Target, Nuclease associated modular domain-containing protein: MRVKIVKSPDRKKKFRAILEDGRTVDFGASGYSDYTKHKNPSRMRSYVLRHGGRVPKRTIAERDPERIHKMMLDVTSSDKEDWKKSGIDGAGFWSRWYLWGHPTFEGAKKIISKKFGLSFV

Starting antibody Fv (H: heavy, L: light, each numbered sequentially; target residues take no prefix): VH: EVQLLESGGGLVQPGGSLRLSCAASGITFRSKYYTYWVRQAPGKGLEWIGSIMGLDGSTTYYADSAKGRFTISRDNSKNTLYLQMNSLRAEDTAVYYCARPLSSRNLGVSLWGQGTLVTVSS VL: DIQMTQSPSSLSASVGDRVTITCQASESVSIYGLAWYQQKPGKAPKLLIYRASTLQSGVPSRFSGSGSGTDFTLTISSLQPEDFATYYCQQRNVFPPAELTFGGGTKVEIK

Predicted complex (target, then binder):
Amino acid sequence: MRVKIVKSPDRKKKFRAILEDGRTVDFGASGYSDYTKHKNPSRMRSYVLRHGGRVPKRTIAERDPERIHKMMLDVTSSDKEDWKKSGIDGAGFWSRWYLWGHPTFEGAKKIISKKFGLSFV
Amino acid sequence: EVQLLESGGGLVQPGGSLRLSCAASGITFRSKYYTYWVRQAPGKGLEWIGSIMGLDGSTTYYADSAKGRFTISRDNSKNTLYLQMNSLRAEDTAVYYCARPLSSRNLGVSLWGQGTLVTVSS
Amino acid sequence: DIQMTQSPSSLSASVGDRVTITCQASESVSIYGLAWYQQKPGKAPKLLIYRASTLQSGVPSRFSGSGSGTDFTLTISSLQPEDFATYYCQQRNVFPPAELTFGGGTKVEIK
């Protein structure tokens, strides 16, 4: 299934995901930072924890930025939101992966495509 | 009971104006879904005229046949869409429908009004 | 603009016949925006098939849709008396889902 990301027409949100089947999702609170802006793996880990990510305890003390990034990519479950393919119509999914999955939008798109089989247009 | 009901059709002279209404019950127009105006000239096929979307109804699209003459608007307090038609021509003679999807899980255009007839004749 | 060419424009058939109606798009269209409608005189169109092949709730299983790209087909496996109507294909743009294009229609008449 194809997806297009555009600027959200809701000025309270950063982006809109348009799914090829017609569903739309506004996501990313305007005025707040995200991983694509700050590029800081420790802040990204804090986001993952705050949003209910099921993070193994041994990973919380990690200090190496590259290891933090790689470890958090494997955190696909949350107690608060649906971060799996079943959640693609939810704001939590798109925030987790598009805004908080990689320090670049293009990198985030690649992660989403690989993990969930979506094709960006 | 979910329903759309068009009204405001009638006989009008060429160059005239007419405003159609589409009232919804059991469902709201204030949504992220597109609602469509579609017309059908007597004995002819279906023709898309335009669409409206957004929580404030600010996002609109028009077919080339409608651009510059027709305006789609929405009054959320009345749960009603409008089609303002100006500079009417004989070829605008048609039954006018409003239509939309019912739910986020099925975005097929399954909900249609009964239509309202517009006749443009001298 | 996308054009949808529907064939045939009319056909005559008997109850029990297998009926096939085709729709060709001027360019590749998404199956997610492809739908089929039935319309009887004096009535609004009724959605039969959406997403090219998904049956709308309450529609008999003798109706089926198939195809992708530019070529789409509606099939009625065993025509019933209530199926004499005009049928339309329709594409919807998907980014965004704002614009509709209908085929010219196929009138199915009793033989």
């Amino acid at each position: 299934m194809r997806v297009k990301i555009v600027k959200s027409p809701d000025r309270k949100k950063k982006f809109r995901a348009i799914l090829e089947d017609g569903r739309t999702v506004d996501f990313g609170a305007s005025g707040y930072s995200d991983y694509t802006k700050h590029k800081n793996p420790s802040r990204m880990r804090s986001y993952v924890l705050r949003h209910g990510g099921r993070v193994p305890k041994r990973t919380i003390a990690e200090r190496d930025p590259e290891r933090i990034h790689k470890m958090m990519l494997d955190v696909t479950s949350s107690d608060k939101e649906d971060w799996k393919k079943s959640g693609i119509d939810g704001a939590g999914f798109w925030s987790r992966w598009y805004l908080w999955g990689h320090p670049t939008f293009e990198g985030a798109k690649k992660i989403i495509s690989k993990k969930f089989g979506l094709s960006f247009v | 009971e979910v329903q759309l009901l068009e009204s405001g059709g009638g006989l009008v002279q060429p160059g005239g104006s007419l405003r159609l209404s589409c009232a919804a019950s059991g469902i709201t127009f204030r949504s992220k879904y597109y609602t469509y105006w579609v017309r059908q000239a007597p004995g002819k096929g279906l023709e898309w005229i335009g669409s409206i979307m957004g929580l404030d109804g600010s996002t609109t699209y028009y077919a080339d046949s409608a651009k510059g003459r027709f305006t789609i608007s929405r009054d959320n307090s009345k749960n009603t869409l409008y089609l303002q038609m100006n500079s009417l021509r004989a070829e605008d003679t048609a039954v006018y429908y409003c239509a939309r999807p019912l739910s986020s899980r099925n975005l097929g255009v399954s909900l249609w009004g009964q239509g309202t007839l517009v006749t443009v004749s001298s | 603009d996308i054009q949808m060419t529907q064939s045939p424009s009319s056909l005559s058939a008997s109850v029990g016949d297998r009926v096939t109606i085709t729709c060709q798009a001027s360019e590749s269209v998404s199956i997610y925006g492809l739908a089929w409608y039935q319309q009887k005189p004096g009535k609004a169109p009724k959605l039969l098939i959406y997403r090219a092949s998904t049956l709308q709730s309450g529609v008999p299983s003798r109706f089926s849709g198939s195809g992708s790209g530019t070529d789409f087909t509606l099939t009625i496996s065993s025509l019933q008396p209530e199926d004499f109507a005009t049928y339309y294909c329709q594409q919807r743009n998907v980014f965004p889902p704002a614009e509709l294009t209908f085929g010219g229609g196929t009138k199915v008449e009793i033989k």

All structures and binding outcomes here come from computation, and none has been measured.

## Candidate 1

Problem: How does predicted affinity change with H:R30Y, H:M53D and L:P96D?

Solution: It rises, and this candidate becomes the reference. H:M53 only grazes R16, and none of the three new side chains holds a steady target contact. Instead, the pose shifts. H:K32 gains a hydrogen bond to the T24 backbone and H:L55 settles against P9 and D10, while H:L107, L:S30 and L:Y32 lose packing with R23, E20 and M1, respectively. The benefit seems indirect and cannot be assigned to one substitution.

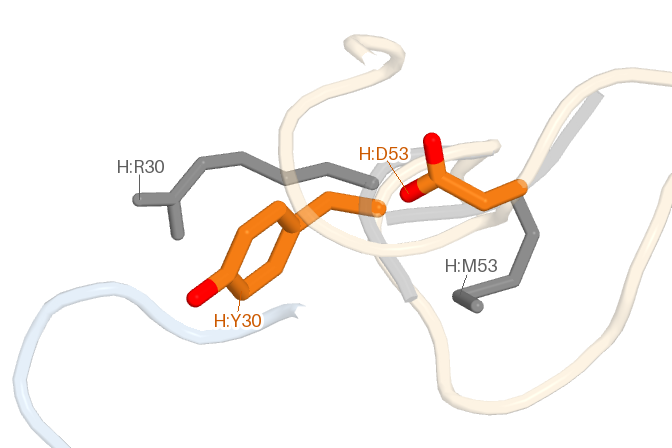
H:M53D and H:R30Y, with the old binder laid onto the new pose: old side chains are gray, new ones orange, and target residues blue, though none is near enough to draw here. Throughout, dashed lines are the polar contacts of just the one model drawn; the text follows the consensus of the predictions, so the two can differ.

## Candidate 2

Problem: What effect do H:L55W and H:L107P have on modelled binding?

Solution: Neutral: binding is about the same, and the reference stays. In CDR-H2, tryptophan lies against P9 and D10 just as leucine does, so the larger ring finds no new partner. In CDR-H3, proline trades leucine's packing on G22 for a faint touch on D21.

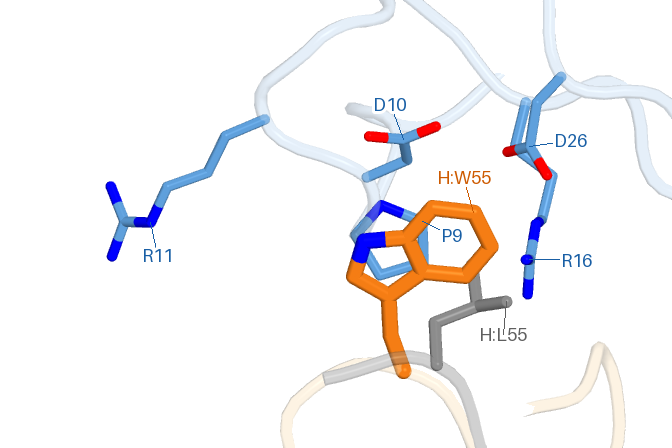
H:L55W beside P9, D10, R11, R16 and D26.

## Candidate 3

Problem: Is the variant with H:L55I and L:F95M predicted to be better, worse or tied?

Solution: Far worse, and it is dropped. No reliable pose emerges, so only the old contacts can guide us. H:L55 rests on P9 and D10, while L:F95 in CDR-L3 nestles among R2, V3, K4, I18, E20 and V121. Flexible methionine may fill that site less well than a flat ring, but isoleucine's branching could also matter.

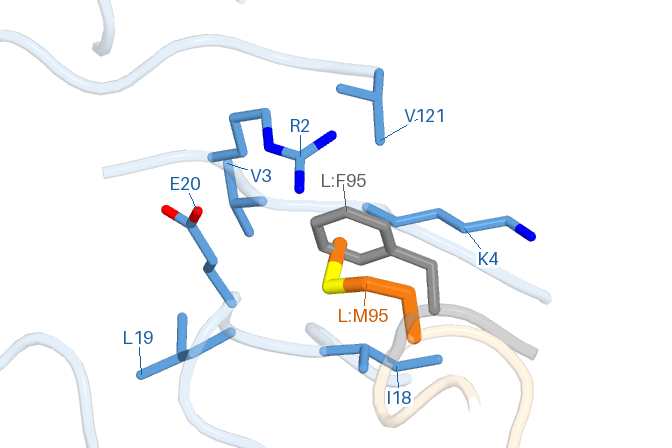
L:F95M among R2, V3, K4, I18, L19, E20 and V121.

## Candidate 4

Problem: What happens to predicted affinity with H:R105W and L:S30Q?

Solution: It holds steady, leaving the reference unchanged. H:R105 forms a salt bridge with D89 but also lies against the like-charged R23; tryptophan keeps neither contact, perhaps cancelling an attraction and a repulsion together. In CDR-L1, glutamine loses serine's hydrogen bond to E20 and merely brushes R2 and E20. Elsewhere, H:D53 gains contact with P9.

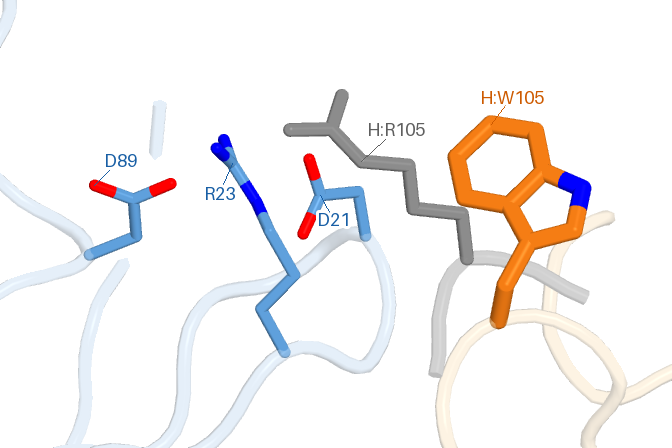
H:R105W with D21, R23 and D89.

## Candidate 5

Problem: How do L:Y32R and L:F95L affect computed binding?

Solution: Very unfavourably: binding suffers greatly, and both are discarded. The variant has no dependable pose. L:Y32 normally lies against E20 and D21, and although arginine looks a natural partner for those acids, it removes a broad ring. L:F95 loses its ring too. Both replacements for that phenylalanine accompany large losses, though neither is tested alone.

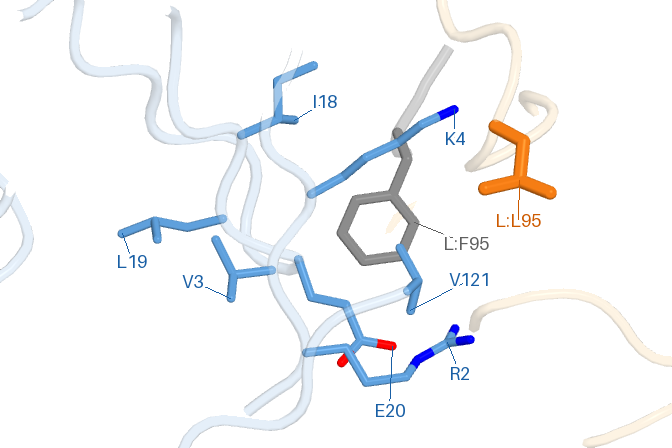
L:F95L, laid onto the earlier design's pose, with R2, V3, K4, I18, L19, E20 and V121.

## Candidate 6

Problem: Better, worse or a tie: what is predicted for H:D56W, L:Y32F and L:R51L?

Solution: Worse, so the reference stands. Tryptophan exchanges H:D56's salt bridge with R11 for packing on D10 and R11 and a hydrogen bond to the P9 backbone. L:F32 preserves tyrosine's packing on E20 and D21. Leucine cannot reproduce L:R51's hydrogen bond to the D21 backbone, and the bond from L:S30 to E20 also goes. Together, these polar losses may outweigh the added packing.

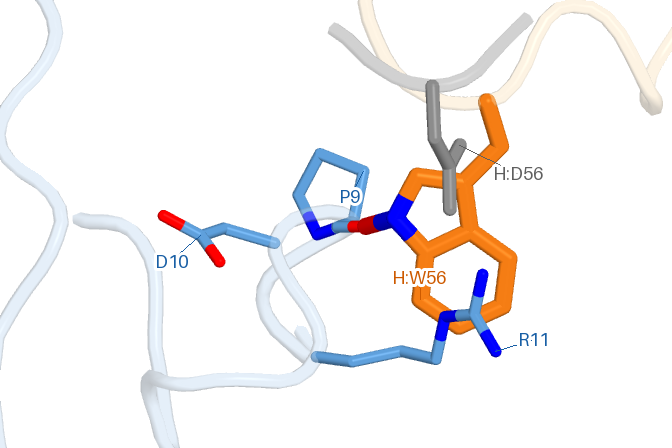
H:D56W next to P9, D10 and R11.

## Candidate 7

Problem: How does predicted affinity respond to H:L55Q and L:S30Q?

Solution: It barely moves, and neither is kept. Glutamine covers P9 and D10 as H:L55 does, suggesting that this spot need not be strictly hydrophobic. L:Q30 again gives up the hydrogen bond to E20 and only skims R2 and E20. With two ties, that bond looks dispensable.

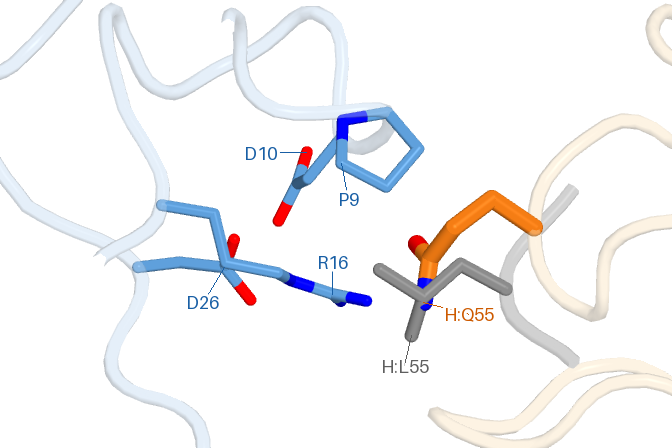
H:L55Q near P9, D10, R16 and D26.

## Candidate 8

Problem: What do H:F29L and H:G57P do to modelled binding?

Solution: Their effect is favourable: binding improves, giving a new reference. Neither position contacts the target steadily, before or after. However, H:D53 and H:D56 now both rest against P9. Proline restricts the backbone where glycine leaves it free, so it may steady CDR-H2, but the leucine in CDR-H1 could contribute as well.

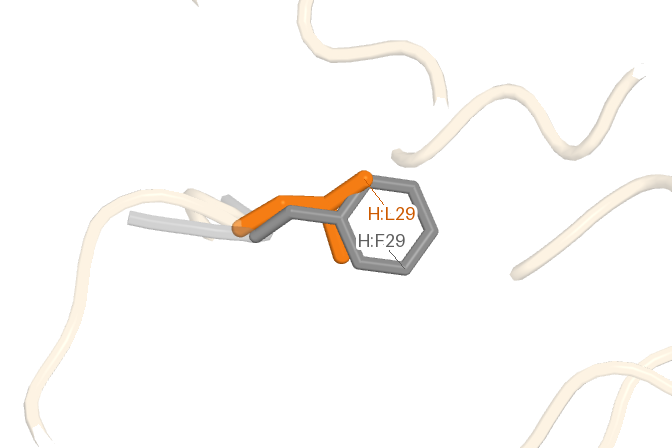
H:F29L, with no target residue close enough to draw.

## Candidate 9

Problem: Does the H:L55K and H:L107I variant come out better, worse or tied in prediction?

Solution: Much worse, and it is set aside. Lysine leaves P9 and D10 for a salt bridge with D26, and H:D53 pairs with R16. H:I107 keeps the G22 contact and adds D21. Meanwhile, H:K32 now bonds to T24 through its own backbone, replacing its earlier bond, and L:R51 releases the D21 backbone. The new charge pairs apparently fail to repay the disturbed contacts.

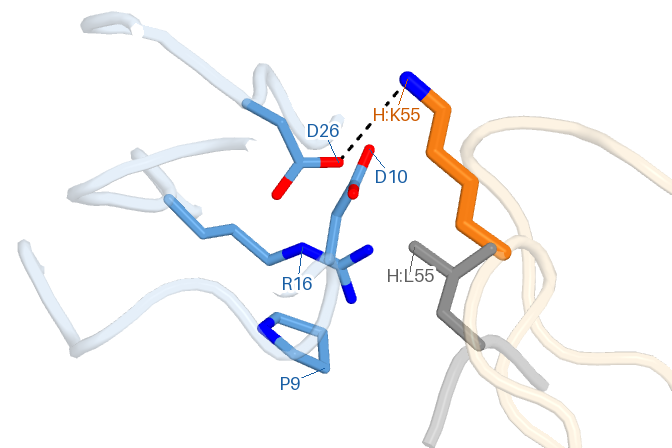
H:L55K with P9, D10, R16 and D26.

## Candidate 10

Problem: What change in predicted affinity follows H:L55K and L:E99L?

Solution: It falls, and the reference remains. Lysine now bridges to both D10 and D26 but again leaves P9. Position L:99 makes no steady contact with either side chain. H:D53 pairs with R16 and H:L107 reaches D21, while H:K32 and L:R51 lose their bonds to the target backbone. The repeated pattern suggests that H:K55 draws the binder into a poorer arrangement.

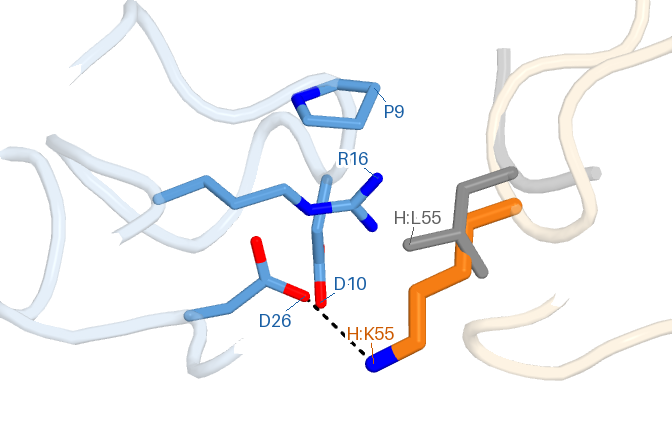
H:L55K alongside P9, D10, R16 and D26.

## Candidate 11

Problem: How is computed binding affected by H:S104T and L:V94L?

Solution: Unfavourably: binding suffers, so neither is retained. H:S104 fits against R23, whereas threonine hardly reaches it, and neighbouring H:R105 loses its packing there too. The longer leucine at L:94 contacts G22 instead of valine's partner, E20. Each substitution adds just one carbon, which may be too much for these spots.

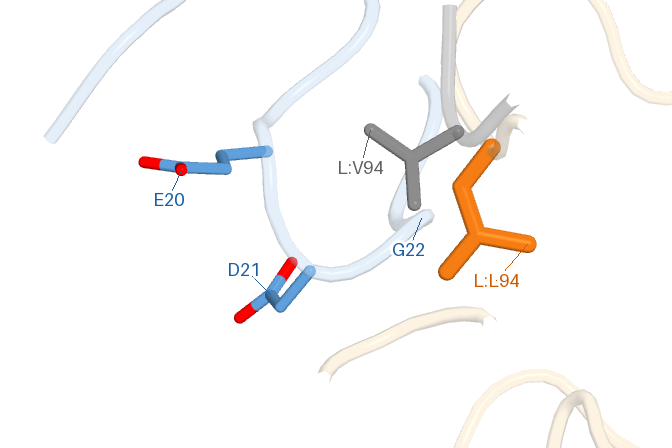
L:V94L with E20, D21 and G22.

## Candidate 12

Problem: Is the prediction for H:L55I, H:D56I and L:Y32R better, worse or a tie?

Solution: Far worse, and all three are rejected. Without a trustworthy pose, we know only what the original residues do: H:L55 covers P9 and D10, H:D56 meets P9, and L:Y32 lies on E20 and D21. H:L55I and L:Y32R each appear in an earlier large loss, making both suspect. Since L:F95 is intact here, its ring alone evidently cannot secure the pose.

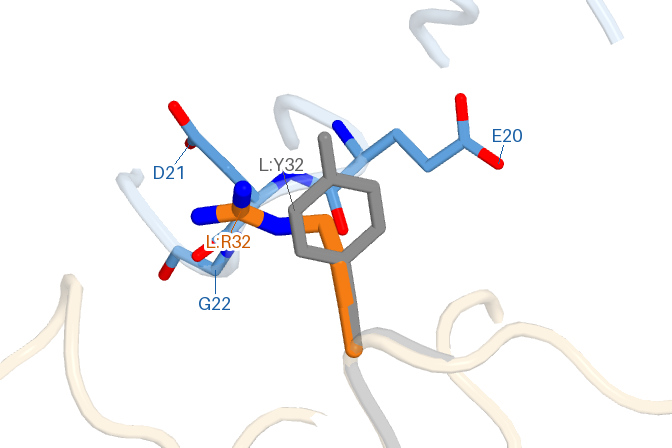
L:Y32R, laid onto the earlier design's pose, beside E20, D21 and G22.

## Candidate 13

Problem: Where does predicted affinity go with H:K32R and H:D56T?

Solution: It falls sharply, and the reference is kept. Arginine preserves lysine's hydrogen bond to the T24 backbone. Threonine, however, only grazes P9 and D10, where aspartate packs against P9. H:D53 also loses P9 and H:L55 loses D10. A loosened CDR-H2 may explain the drop, and either substitution could cause it.

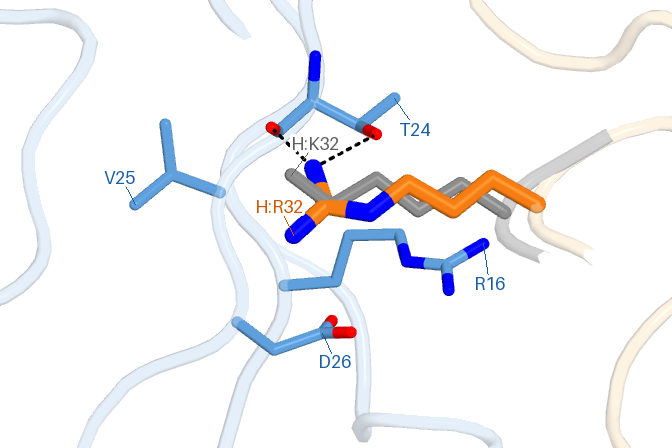
H:K32R by R16, T24, V25 and D26.

## Candidate 14

Problem: What is the effect of H:K32Q and H:R105W on modelled binding?

Solution: Strongly unfavourable, so both are dropped. Glutamine still hydrogen-bonds to T24, but lysine's bond to its backbone is gone, as is the positive charge. Tryptophan gives up arginine's packing on R23 and just brushes D21 and R23. Because H:R105W is part of an earlier tie, suspicion falls on H:K32Q, although the reference has since changed.

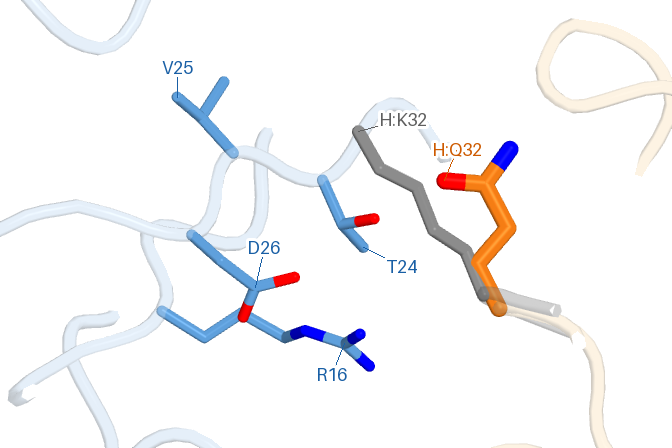
H:K32Q with R16, T24, V25 and D26.

## Candidate 15

Problem: Would H:D53F with H:S104T earn a predicted better, worse or tie?

Solution: Worse by a wide margin, leaving the reference in place. Phenylalanine contacts P9 as aspartate does, but H:L55 loses D10, perhaps displaced by the ring. Threonine again weakens serine's contact with R23, only skimming D21, G22 and R23. Both candidates carrying H:S104T lose ground, though its share is uncertain.

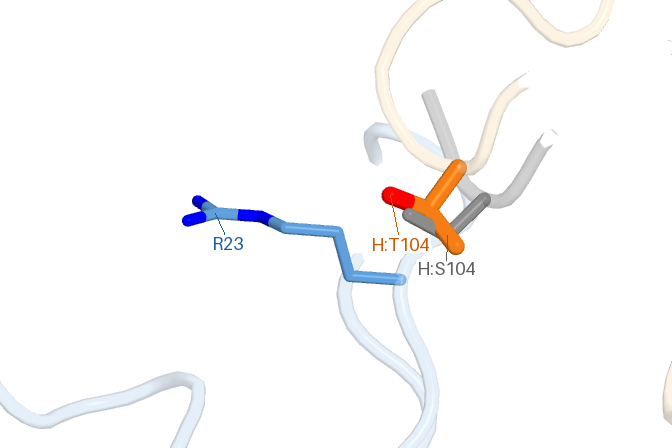
H:S104T beside R23.

## Candidate 16

Problem: How does predicted affinity change with L:V29I and L:R92V?

Solution: It rises, and this candidate becomes the reference. Neither position, in CDR-L1 and CDR-L3 respectively, has a steady target contact before or after. H:D56 even loses its packing on P9, and L:R51 its bond to the D21 backbone. The contacts do not explain the gain; better internal support for the loops is one possibility.

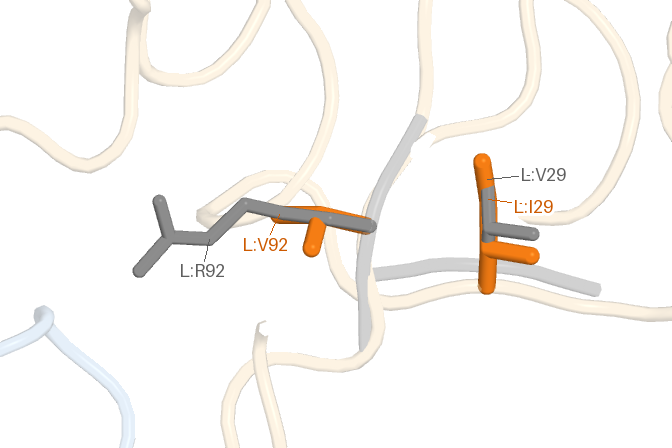
L:V29I and L:R92V, with no target residue near enough to show.

## What the target wants

Candidate 16 is the best overall, with a confidently modelled interface and far better predicted binding than the start. It carries H:F29L, H:R30Y, H:M53D, H:G57P, L:V29I, L:R92V and L:P96D.

Final sequence: VH: EVQLLESGGGLVQPGGSLRLSCAASGITLYSKYYTYWVRQAPGKGLEWIGSIDGLDPSTTYYADSAKGRFTISRDNSKNTLYLQMNSLRAEDTAVYYCARPLSSRNLGVSLWGQGTLVTVSS VL: DIQMTQSPSSLSASVGDRVTITCQASESISIYGLAWYQQKPGKAPKLLIYRASTLQSGVPSRFSGSGSGTDFTLTISSLQPEDFATYYCQQVNVFDPAELTFGGGTKVEIK

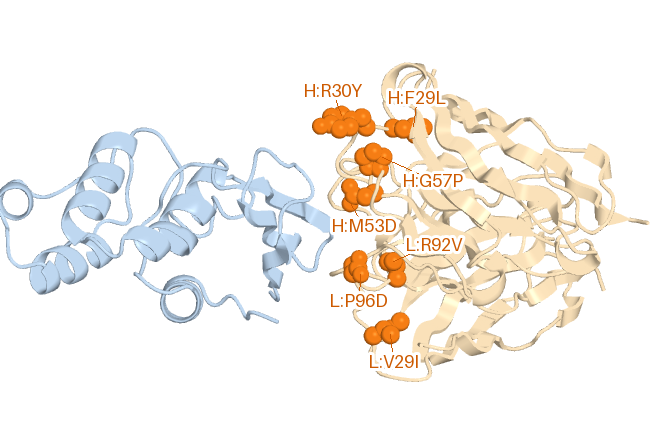
The whole final complex, with the target pale blue, the binder pale orange and side chains that differ from the start as orange spheres.

On the light chain, the predictions favor an aromatic ring at L:95 among R2, V3, K4, I18, E20 and V121, another at L:32 against E20 and D21, and compact valine at L:94 beside E20. On the heavy chain, they favor lysine at H:32 for the T24 backbone, small serine at H:104, and an uncharged residue at H:55 that covers P9 and D10. Leucine serves there, with tryptophan and glutamine apparently tolerated. The contacts of L:S30 with E20, H:R105 with R23 and H:L107 with G22 seem more negotiable.

The predictions discourage lysine or isoleucine at H:55, arginine at L:32, and replacing H:K32, L:F95, H:D53 or H:D56, although each verdict rests on combined substitutions. Extra salt bridges bring no assured benefit. Every retained substitution lacks a steady target contact in the final model, so the favored approach is to preserve the main contacting side chains and vary the loop residues around them.